Side-chain replacements in a nanobody against a Methylocystis blue copper protein

Target, the blue (type 1) copper domain-containing protein from Methylocystis: MKSLLLSRRLSLTIGLAALAASPSALAEPAPTQINIEHYAFGPPELTVKAGEKVSFVNNDQIPHSVVVQAPNGETFRSKEQLDEGEAFNVVFSTAGEAAYFCDLHPGMRGKITVTK

Starting nanobody (VHH), numbered sequentially along the chain: EVQLVESGGGLVQAGGSLRLSCAASGFTFSDYIMDWYRQAPGKQRVVVASIETDGITLYSNSVKGRFTISRDNAKNTVYLQMNSLKPEDTAVYYCAAHRPPSDGLPPETYWGQGTQVTVSS

Predicted structure:
């Protein structure tokens, strides 16, 4: 009486590449966003094209502000205290460098490079 | 060694008041932003009040008009006066000392060990 145990490794080959096109082609792209949290802007440096919207969003529970010095010499200011969840939006018309900072916390700063 | 030591927590009835204190040592107190955070059980630690080096005060919406932060640089102490307390204010309250970002230096934050505040209905 001898039973020979077969050693078969179960090779589970799941190779289904579903290349189905998504039907959700109507989704709008997310705006370019700079988050304010933990006394910092994230990302601190950003590149955008002229005409693109940049949205500053306060994710801190305490207020912050945004002051933007645009390449053409214009200054854009948020309300004095952006509360948690509030946003400030800017569109640049001129290529160059824009500097920005929080007027409540001037050491909080960043840069936007605007391309044509 | 940096130390932040909170005191003044306790049990209070809704509508009552407490005053928290945080005594600091081991750093130049007047150079730091001082914050109060709180953490309710099972929740994220969140900032509720901040006082700048120049005395500007900032509050979360949840505590505006009820809480007052103040500092005494001669005593290296920050305070939180908590009025009109609600059950949702129940949390461990943490003092934090904060140096914001500057050229070439990352932000620094020091924490206390916390003091319990319990507000009963």
């Amino acid at each position: 009486m001898k039973s020979l145990l077969l050693s078969r490794r179960l090779s589970l080959t799941i190779g289904l590449a579903a290349l189905a096109a998504s039907p959700s082609a109507l989704a709008e792209p997310a705006p370019t966003q700079i988050n304010i949290e933990h006394y910092a802007f994230g990302p601190p440096e950003l590149t955008v094209k002229a005409g693109e919207k940049v949205s500053f969003v306060n994710n801190d529970q305490i207020p912050h502000s945004v002051v933007v010095q645009a390449p053409n010499g214009e200054t854009f200011r948020s309300k004095e205290q952006l509360d948690e969840g509030e946003a400030f939006n800017v569109v640049f018309s001129t290529a160059g460098e824009a500097a920005y900072f929080c007027d409540l916390h001037p050491g909080m700063r960043g840069k936007i490079t605007v391309t044509k | 060694e940096v130390q932040l030591v909170e005191s003044g927590g306790g049990l209070v009835q809704a509508g009552g008041s407490l005053r928290l204190s945080c005594a600091a040592s081991g750093f130049t107190f007047s150079d730091y932003i001082m914050d109060w955070y709180r953490q309710a059980p099972g929740k994220q630690r969140v900032v509720v009040a901040s006082i700048e080096t120049d005395g500007i005060t900032l509050y979360s919406n949840s505590v505006k008009g009820r809480f007052t932060i103040s500092r005494d640089n001669a005593k290296n102490t920050v305070y939180l006066q908590m009025n009109s307390l609600k059950p949702e204010d129940t949390a461990v309250y943490y003092c934090a000392a904060h140096r914001p970002p500057s050229d070439g230096l990352p932000p620094e934050t020091y924490w206390g060990q916390g003091t319990q505040v319990t507000v009963s209905s």

All structures and binding effects described here were computed, not measured.

1. The first variant made the binder replacements L58K+H98S+P101Y. In CDR2, L58 had rested against target I62 and L104; in CDR3, H98 had lain against target Y39, while P101 grazed target Y39 and G107. Predicted binding was reduced, so the starting design remained the current lead. The variant could not be placed reliably on the target, possibly because it put a charge beside hydrophobic residues and shortened a partner of target Y39.

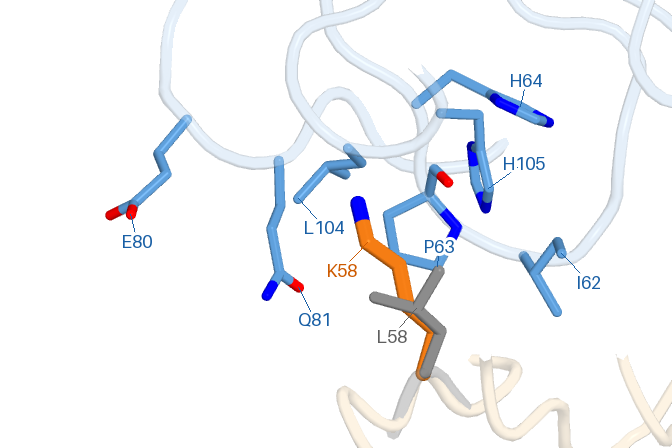
Binder L58K (old side chain gray, new orange) near target I62, P63 and L104 (blue), with the variant laid onto the earlier pose. The close-ups each come from a single predicted structure, whose polar contacts are dashed; the text counts only contacts that most of the models share.

2. In I33D+E52M+T109S, the binder gave up I33 in CDR1, which touched target Y39, and E52 in CDR2, which hydrogen-bonded to target H105. T109 in CDR3 had no steady partner. The predicted effect was negative, and no dependable binding arrangement emerged. Either lost contact could have contributed.

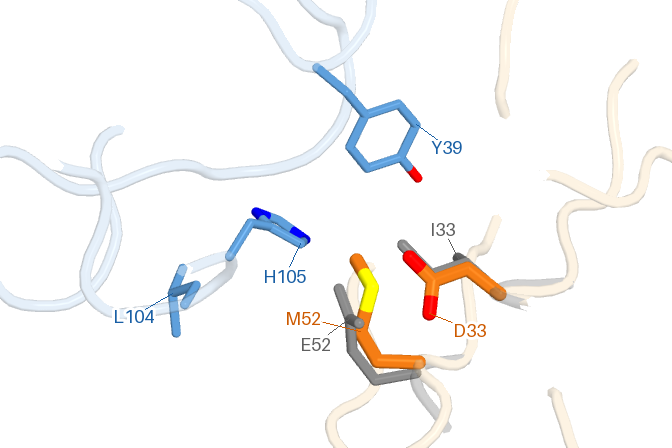
Binder E52M and I33D, overlaid on the earlier pose, with target Y39, L104 and H105.

3. D35F+L58Y+H98V changed two binder residues lying against target Y39: H98, and D35 in CDR1, which also hydrogen-bonded to it. Binder L58 had met target I62 and L104. The variant was inferior by the score, and its position was uncertain. Phenylalanine cannot reproduce the aspartate's hydrogen bond, and two new rings may have crowded the interface.

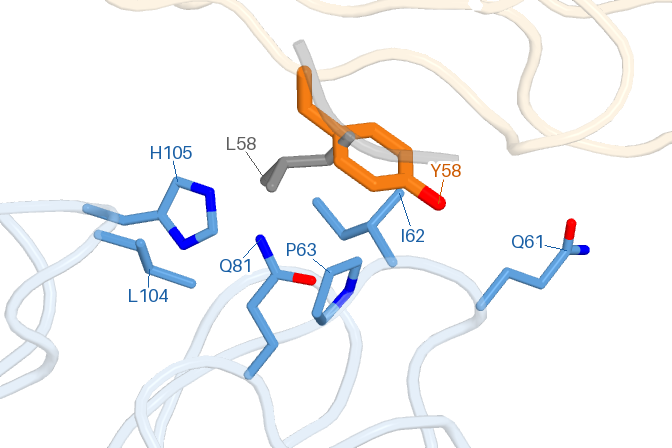
Binder L58Y beside target I62, P63, Q81 and L104.

4. D35L+P101A replaced the binder aspartate bonded to target Y39 and the proline that brushed target Y39 and G107. This variant was predicted to bind more weakly. Its contacts could not be assigned, but since the proline had touched so little, losing the aspartate's hydrogen bond was the likelier cause.

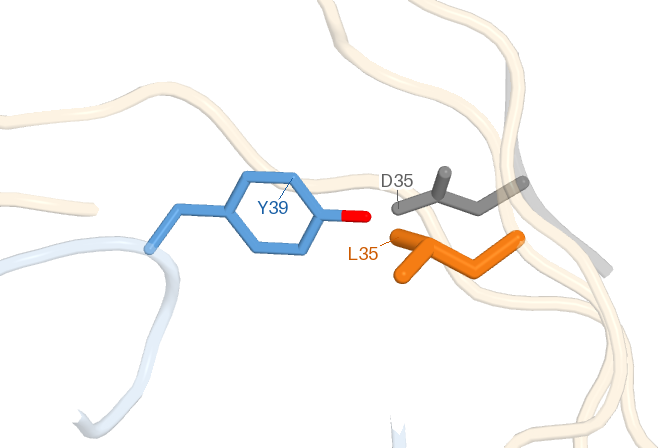
Binder D35L next to target Y39.

5. Next came D35M+L58H+Y59H. Binder D35 had bonded to target Y39, L58 had covered target I62 and L104, and Y59 in CDR2 had skimmed target Q61, I62 and P63. Predicted binding was reduced, with no well-defined complex. A third nonpolar residue at binder position 35 had accompanied a loss, suggesting that target Y39 needed a polar partner there.

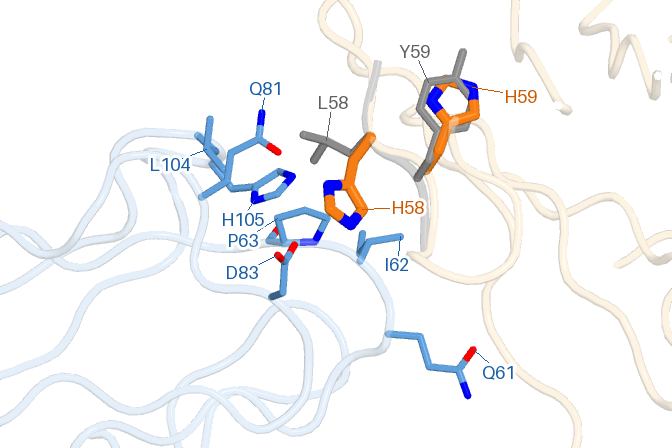
Binder L58H and Y59H, superimposed on the earlier pose, with target Q61, I62, P63 and L104.

6. S50K+L58K put two lysines into CDR2, where S50 had hydrogen-bonded to target Y39 and L58 had contacted target I62 and L104. The predicted effect was negative. The binder found no clear placement, plausibly because long, charged side chains suited neither a small polar site nor a hydrophobic patch.

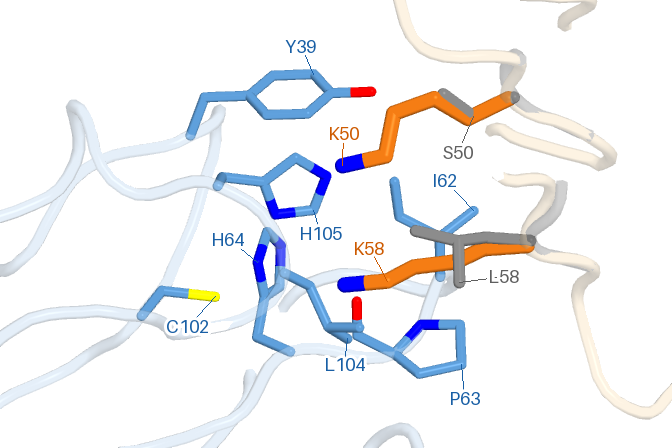
Binder S50K and L58K, laid onto the earlier pose, with target Y39, I62 and L104.

7. I56R+P101R+L105G altered I56 in CDR2 and L105 in CDR3, neither in steady contact, along with binder P101, which grazed target Y39 and G107. Predicted binding was improved, and all three replacements entered the current lead. Binder R56 lay against target L104, while R101 and G105 brushed target G107 and A40, respectively. Binder P107 gained contact with target Y39, and binder E52 lost its hydrogen bond to target H105. Arginine's reach and a more flexible CDR3 may both have helped.

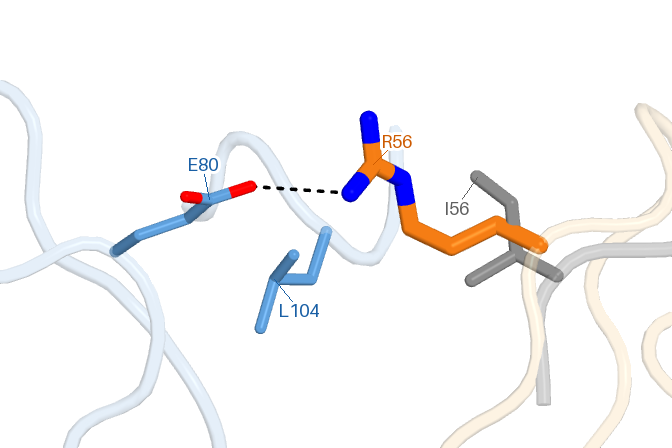
Binder I56R with target E80 and L104.

8. S50N+S102K+G104S exchanged the binder serine bonded to target Y39 and two CDR3 residues. Of these, S102 had lightly touched target R109, and G104 had skirted target A40, F41, P44 and R109. The variant was inferior by the score and could not be positioned with confidence. Asparagine can form hydrogen bonds, but may have been too large to reproduce the serine's geometry.

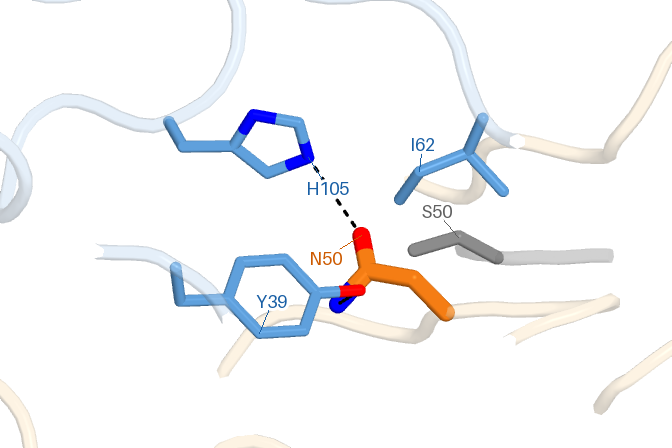
Binder S50N among target Y39, I62 and H105.

9. Before S50V+G104E+P107L, binder S50 had bonded to target Y39, G104 had skimmed the surface around target A40 and R109, and P107 in CDR3 had rested on target H38 and Y39. The predicted effect was strongly negative. No trustworthy complex resulted. Valine lacks the serine hydroxyl, and replacing both a glycine and a proline may also have reshaped CDR3.

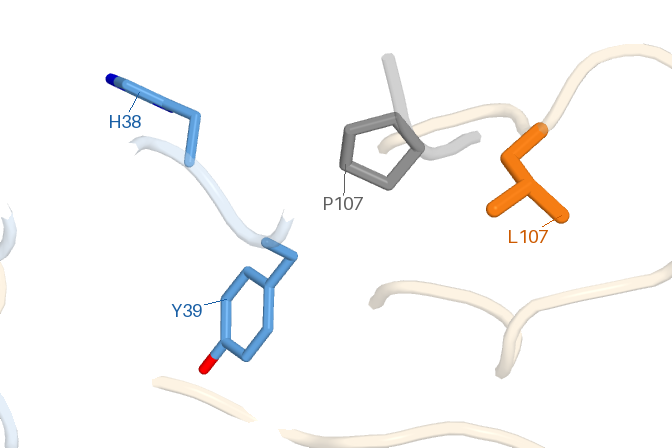
Binder P107L, overlaid on the earlier pose, with target H38 and Y39.

10. P100H+R101N+P106V lay entirely within CDR3. Binder P100 had contacted target G107 and M108, R101 had grazed target G107, and binder P106 had no steady partner. The variant was predicted to bind more tightly and became the current lead. Binder H100 met target H105 and G107 and hydrogen-bonded to the latter's backbone, which proline cannot do. Binder V106 reached target H38, N101 stayed peripheral, and I33 lost contact with target Y39. The added bond and nonpolar contact probably outweighed that loss.

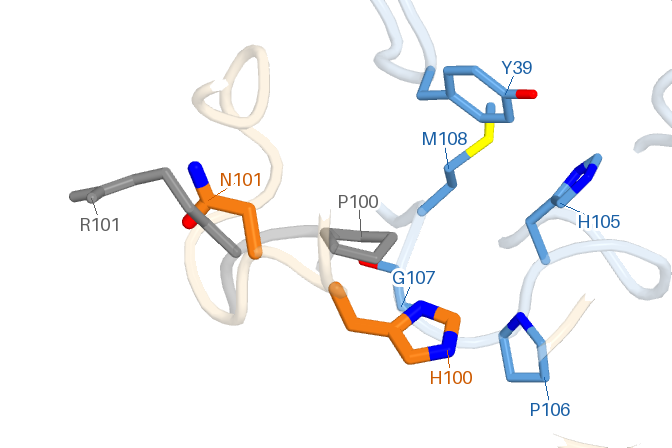
Binder P100H and R101N near target H105, G107 and M108.

11. L58I+Y59M+V106L followed. Binder L58 had sat against target I62, P63 and L104, Y59 had brushed target Q61 through P63, and V106 had touched target H38. Predicted binding was greatly reduced. With no reliable placement, contacts could not explain so large a loss from fairly conservative replacements.

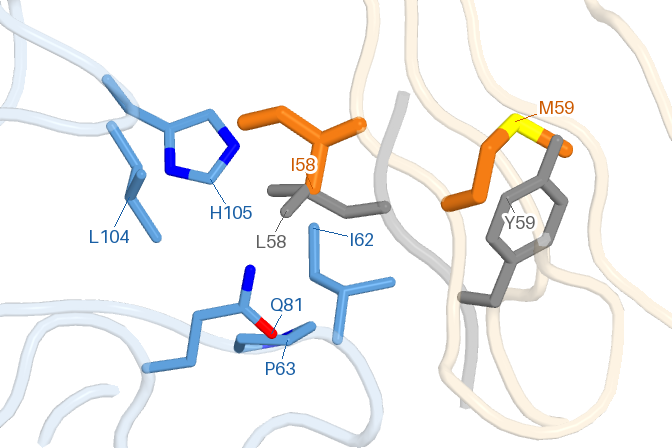
Binder L58I and Y59M with target I62, P63, Q81 and L104.

12. E52Y+Y59P+S102F replaced three lightly engaged binder residues: E52 near target L104 through P106, Y59 near target Q61 through P63, and S102 near target R109. The variant was far inferior by the score. The binder sat differently, with Y52 against target I62, P63, L104 and H105 and hydrogen-bonded to the P63 backbone. Binder F102 met target E80, and P59 grazed target Y39. The tyrosine may have competed for the patch that binder L58 had occupied, or the proline may have distorted CDR2.

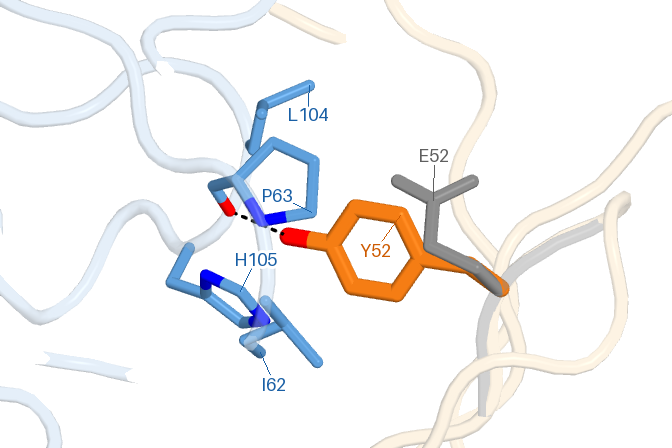
Binder E52Y with target I62, P63, L104 and H105, the old binder laid onto the new pose.

13. H98W+P107I changed two CDR3 residues that both leaned on target Y39. Predicted binding was essentially unchanged, and the current lead was kept. Binder W98 preserved the contact, whereas I107 had no steady partner. Position 98 apparently had room for a larger ring, although opposing effects could have cancelled.

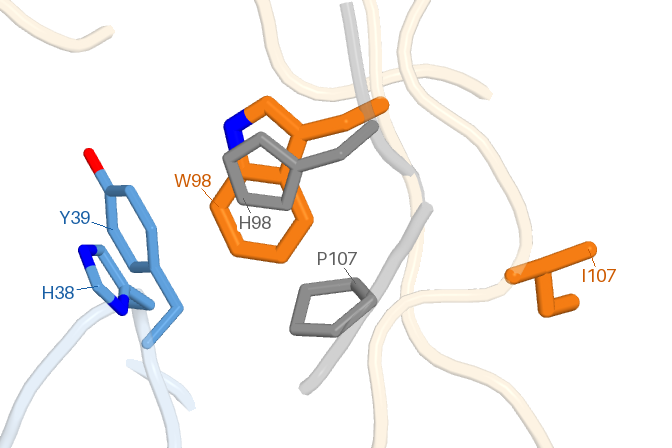
Binder H98W and P107I beside target H38 and Y39.

14. In Y59M+H98M+G104Y, only binder H98 had made a firm contact, with target Y39. Binder Y59 had skimmed target Q61 through P63, and G104 had bordered target A40, F41 and R109. The predicted effect was about neutral, so nothing was carried forward. Binder M98 kept the tyrosine contact, M59 stayed marginal, and Y104 spread over target P44, E45, R109 and G110. Binder H100 added contacts with target Y39 and M108 and a bond to the Y39 backbone. The contacts did not explain the lack of gain.

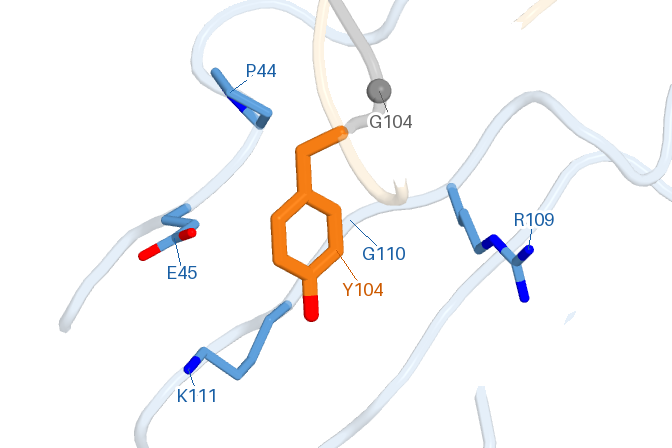
Binder G104Y with target P44, E45, R109 and G110.

15. L58I+H98V+S102Y replaced the binder leucine on target I62, P63 and L104, the histidine on target Y39, and the serine near target R109. The variant was predicted to bind more weakly. Binder I58 kept its partners and added target H105, V98 still met target Y39, and Y102 reached target G107. Binder I33 and H100 also gained contact with target Y39, but framework K64 lost its salt bridge to target D83. That loss, perhaps caused by a small shift around the branched side chains, may have outweighed the additions.

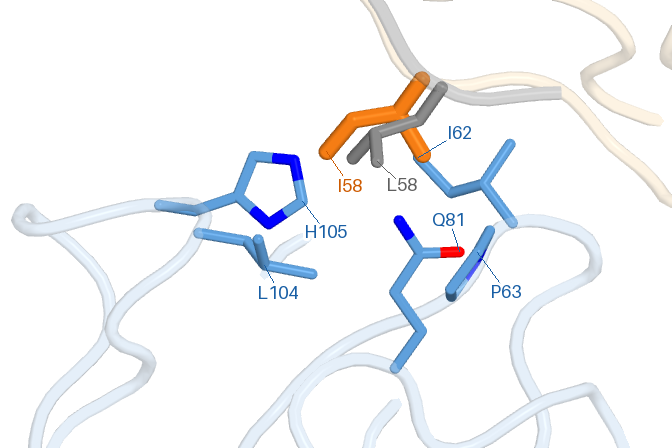
Binder L58I among target I62, P63, L104 and H105.

16. R56H+L58M+G104I removed the binder arginine that touched target L104 and hydrogen-bonded to its backbone. Binder L58 had covered target I62, P63 and L104, and G104 had grazed target A40, F41 and R109. The predicted effect was strongly negative, leaving the binding arrangement unresolved. Histidine may have lacked the arginine's reach, and methionine the leucine's fit.

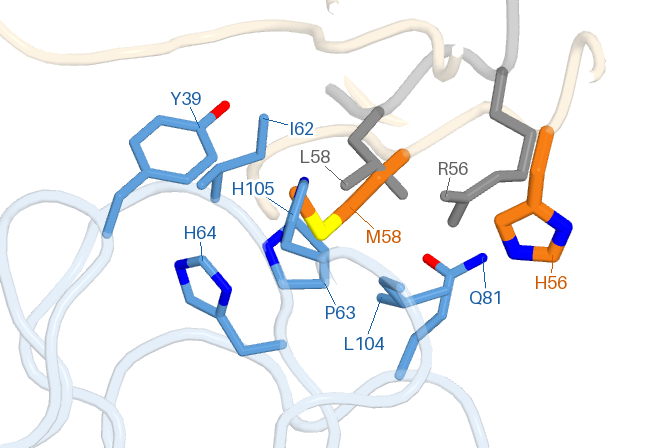
Binder L58M and R56H near target I62, P63, L104 and H105.

17. R56I+L58G+H100P restored two starting residues and removed the side chain lying on target I62, P63 and L104. Binder R56 and H100 had bonded to the backbones of target L104 and G107, respectively. Predicted binding was reduced. In a changed pose, binder I56 met target P106, G58 brushed target D103, L104 and P106, and P100 grazed target H38 and Y39. Losing both bonds and the leucine probably let the binder slip.

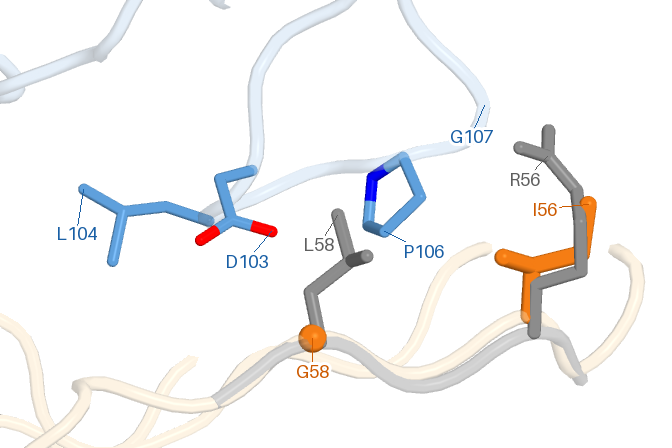
Binder L58G and R56I with target D103, L104 and P106, the old binder laid onto the new pose.

18. I33E+E52V changed binder I33, by then without a steady contact, and E52, which skimmed target L104, H105 and P106. Predicted binding was greatly improved, and the variant became the current lead. Both new residues only brushed target H105, with V52 also near target L104. Binder R56 traded its bond to the target L104 backbone for a salt bridge with target D103, and binder H100 gained contact with target M108. Moving the negative charge may have freed the arginine to pair with the target, but neither replacement was tested alone.

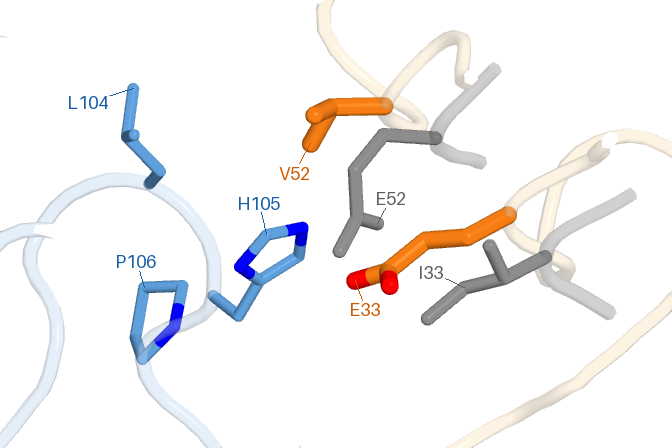
Binder E52V and I33E with target L104, H105 and P106.

Variant 18 was the best design overall, carrying I33E+E52V+I56R+P100H+P101N+L105G+P106V. It was far superior to the start by the score, and its interface was predicted with moderate confidence.

Final sequence: EVQLVESGGGLVQAGGSLRLSCAASGFTFSDYEMDWYRQAPGKQRVVVASIVTDGRTLYSNSVKGRFTISRDNAKNTVYLQMNSLKPEDTAVYYCAAHRHNSDGGVPETYWGQGTQVTVSS

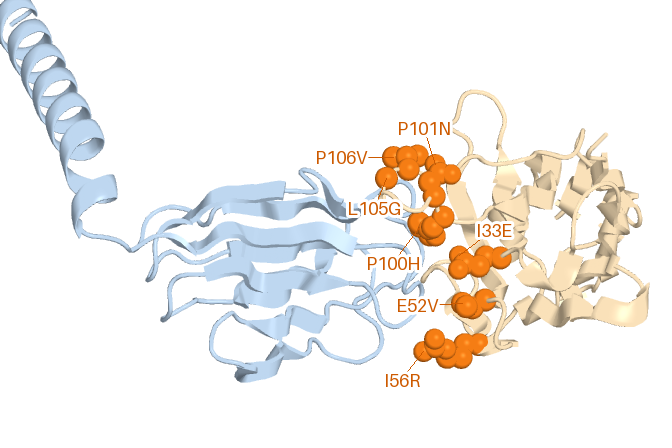
The whole final complex, with the target pale blue, the binder pale orange and the side chains that differ from the start as orange spheres.

The predictions favored a binder that surrounded target Y39. Binder D35 and S50 supplied hydrogen bonds from short polar side chains, while H98, H100 and P107 lay against the tyrosine. Position 98 appeared to tolerate tryptophan or methionine, whereas variants with the smaller serine or valine lost ground. Binder H100 also bonded to the target Y39 backbone and touched target G107 and M108, and binder V106 gave target H38 a compact nonpolar partner.

For the hydrophobic patch at target I62 and L104, the predictions favored leucine at binder position 58. Every variant that replaced it was inferior, even with isoleucine or methionine, although each carried other replacements too. Long basic side chains at binder positions 56 and 64 paired with target D103 and D83, respectively, and framework V46, V47 and S60 held target Q61. Binder E33 and V52 were favored as a pair, apparently acting indirectly; the similar aspartate and methionine combination was unfavorable in the starting background.

The predictions argued against nonpolar residues at binder position 35, larger residues at 50, and departures from L58 or R56. Extra aromatic contacts from positions 52, 102 or 104 came with no net gain. What they favored was keeping the hydrogen bonds to target Y39, the leucine's fit and the salt bridges intact while adjusting the loop residues around them.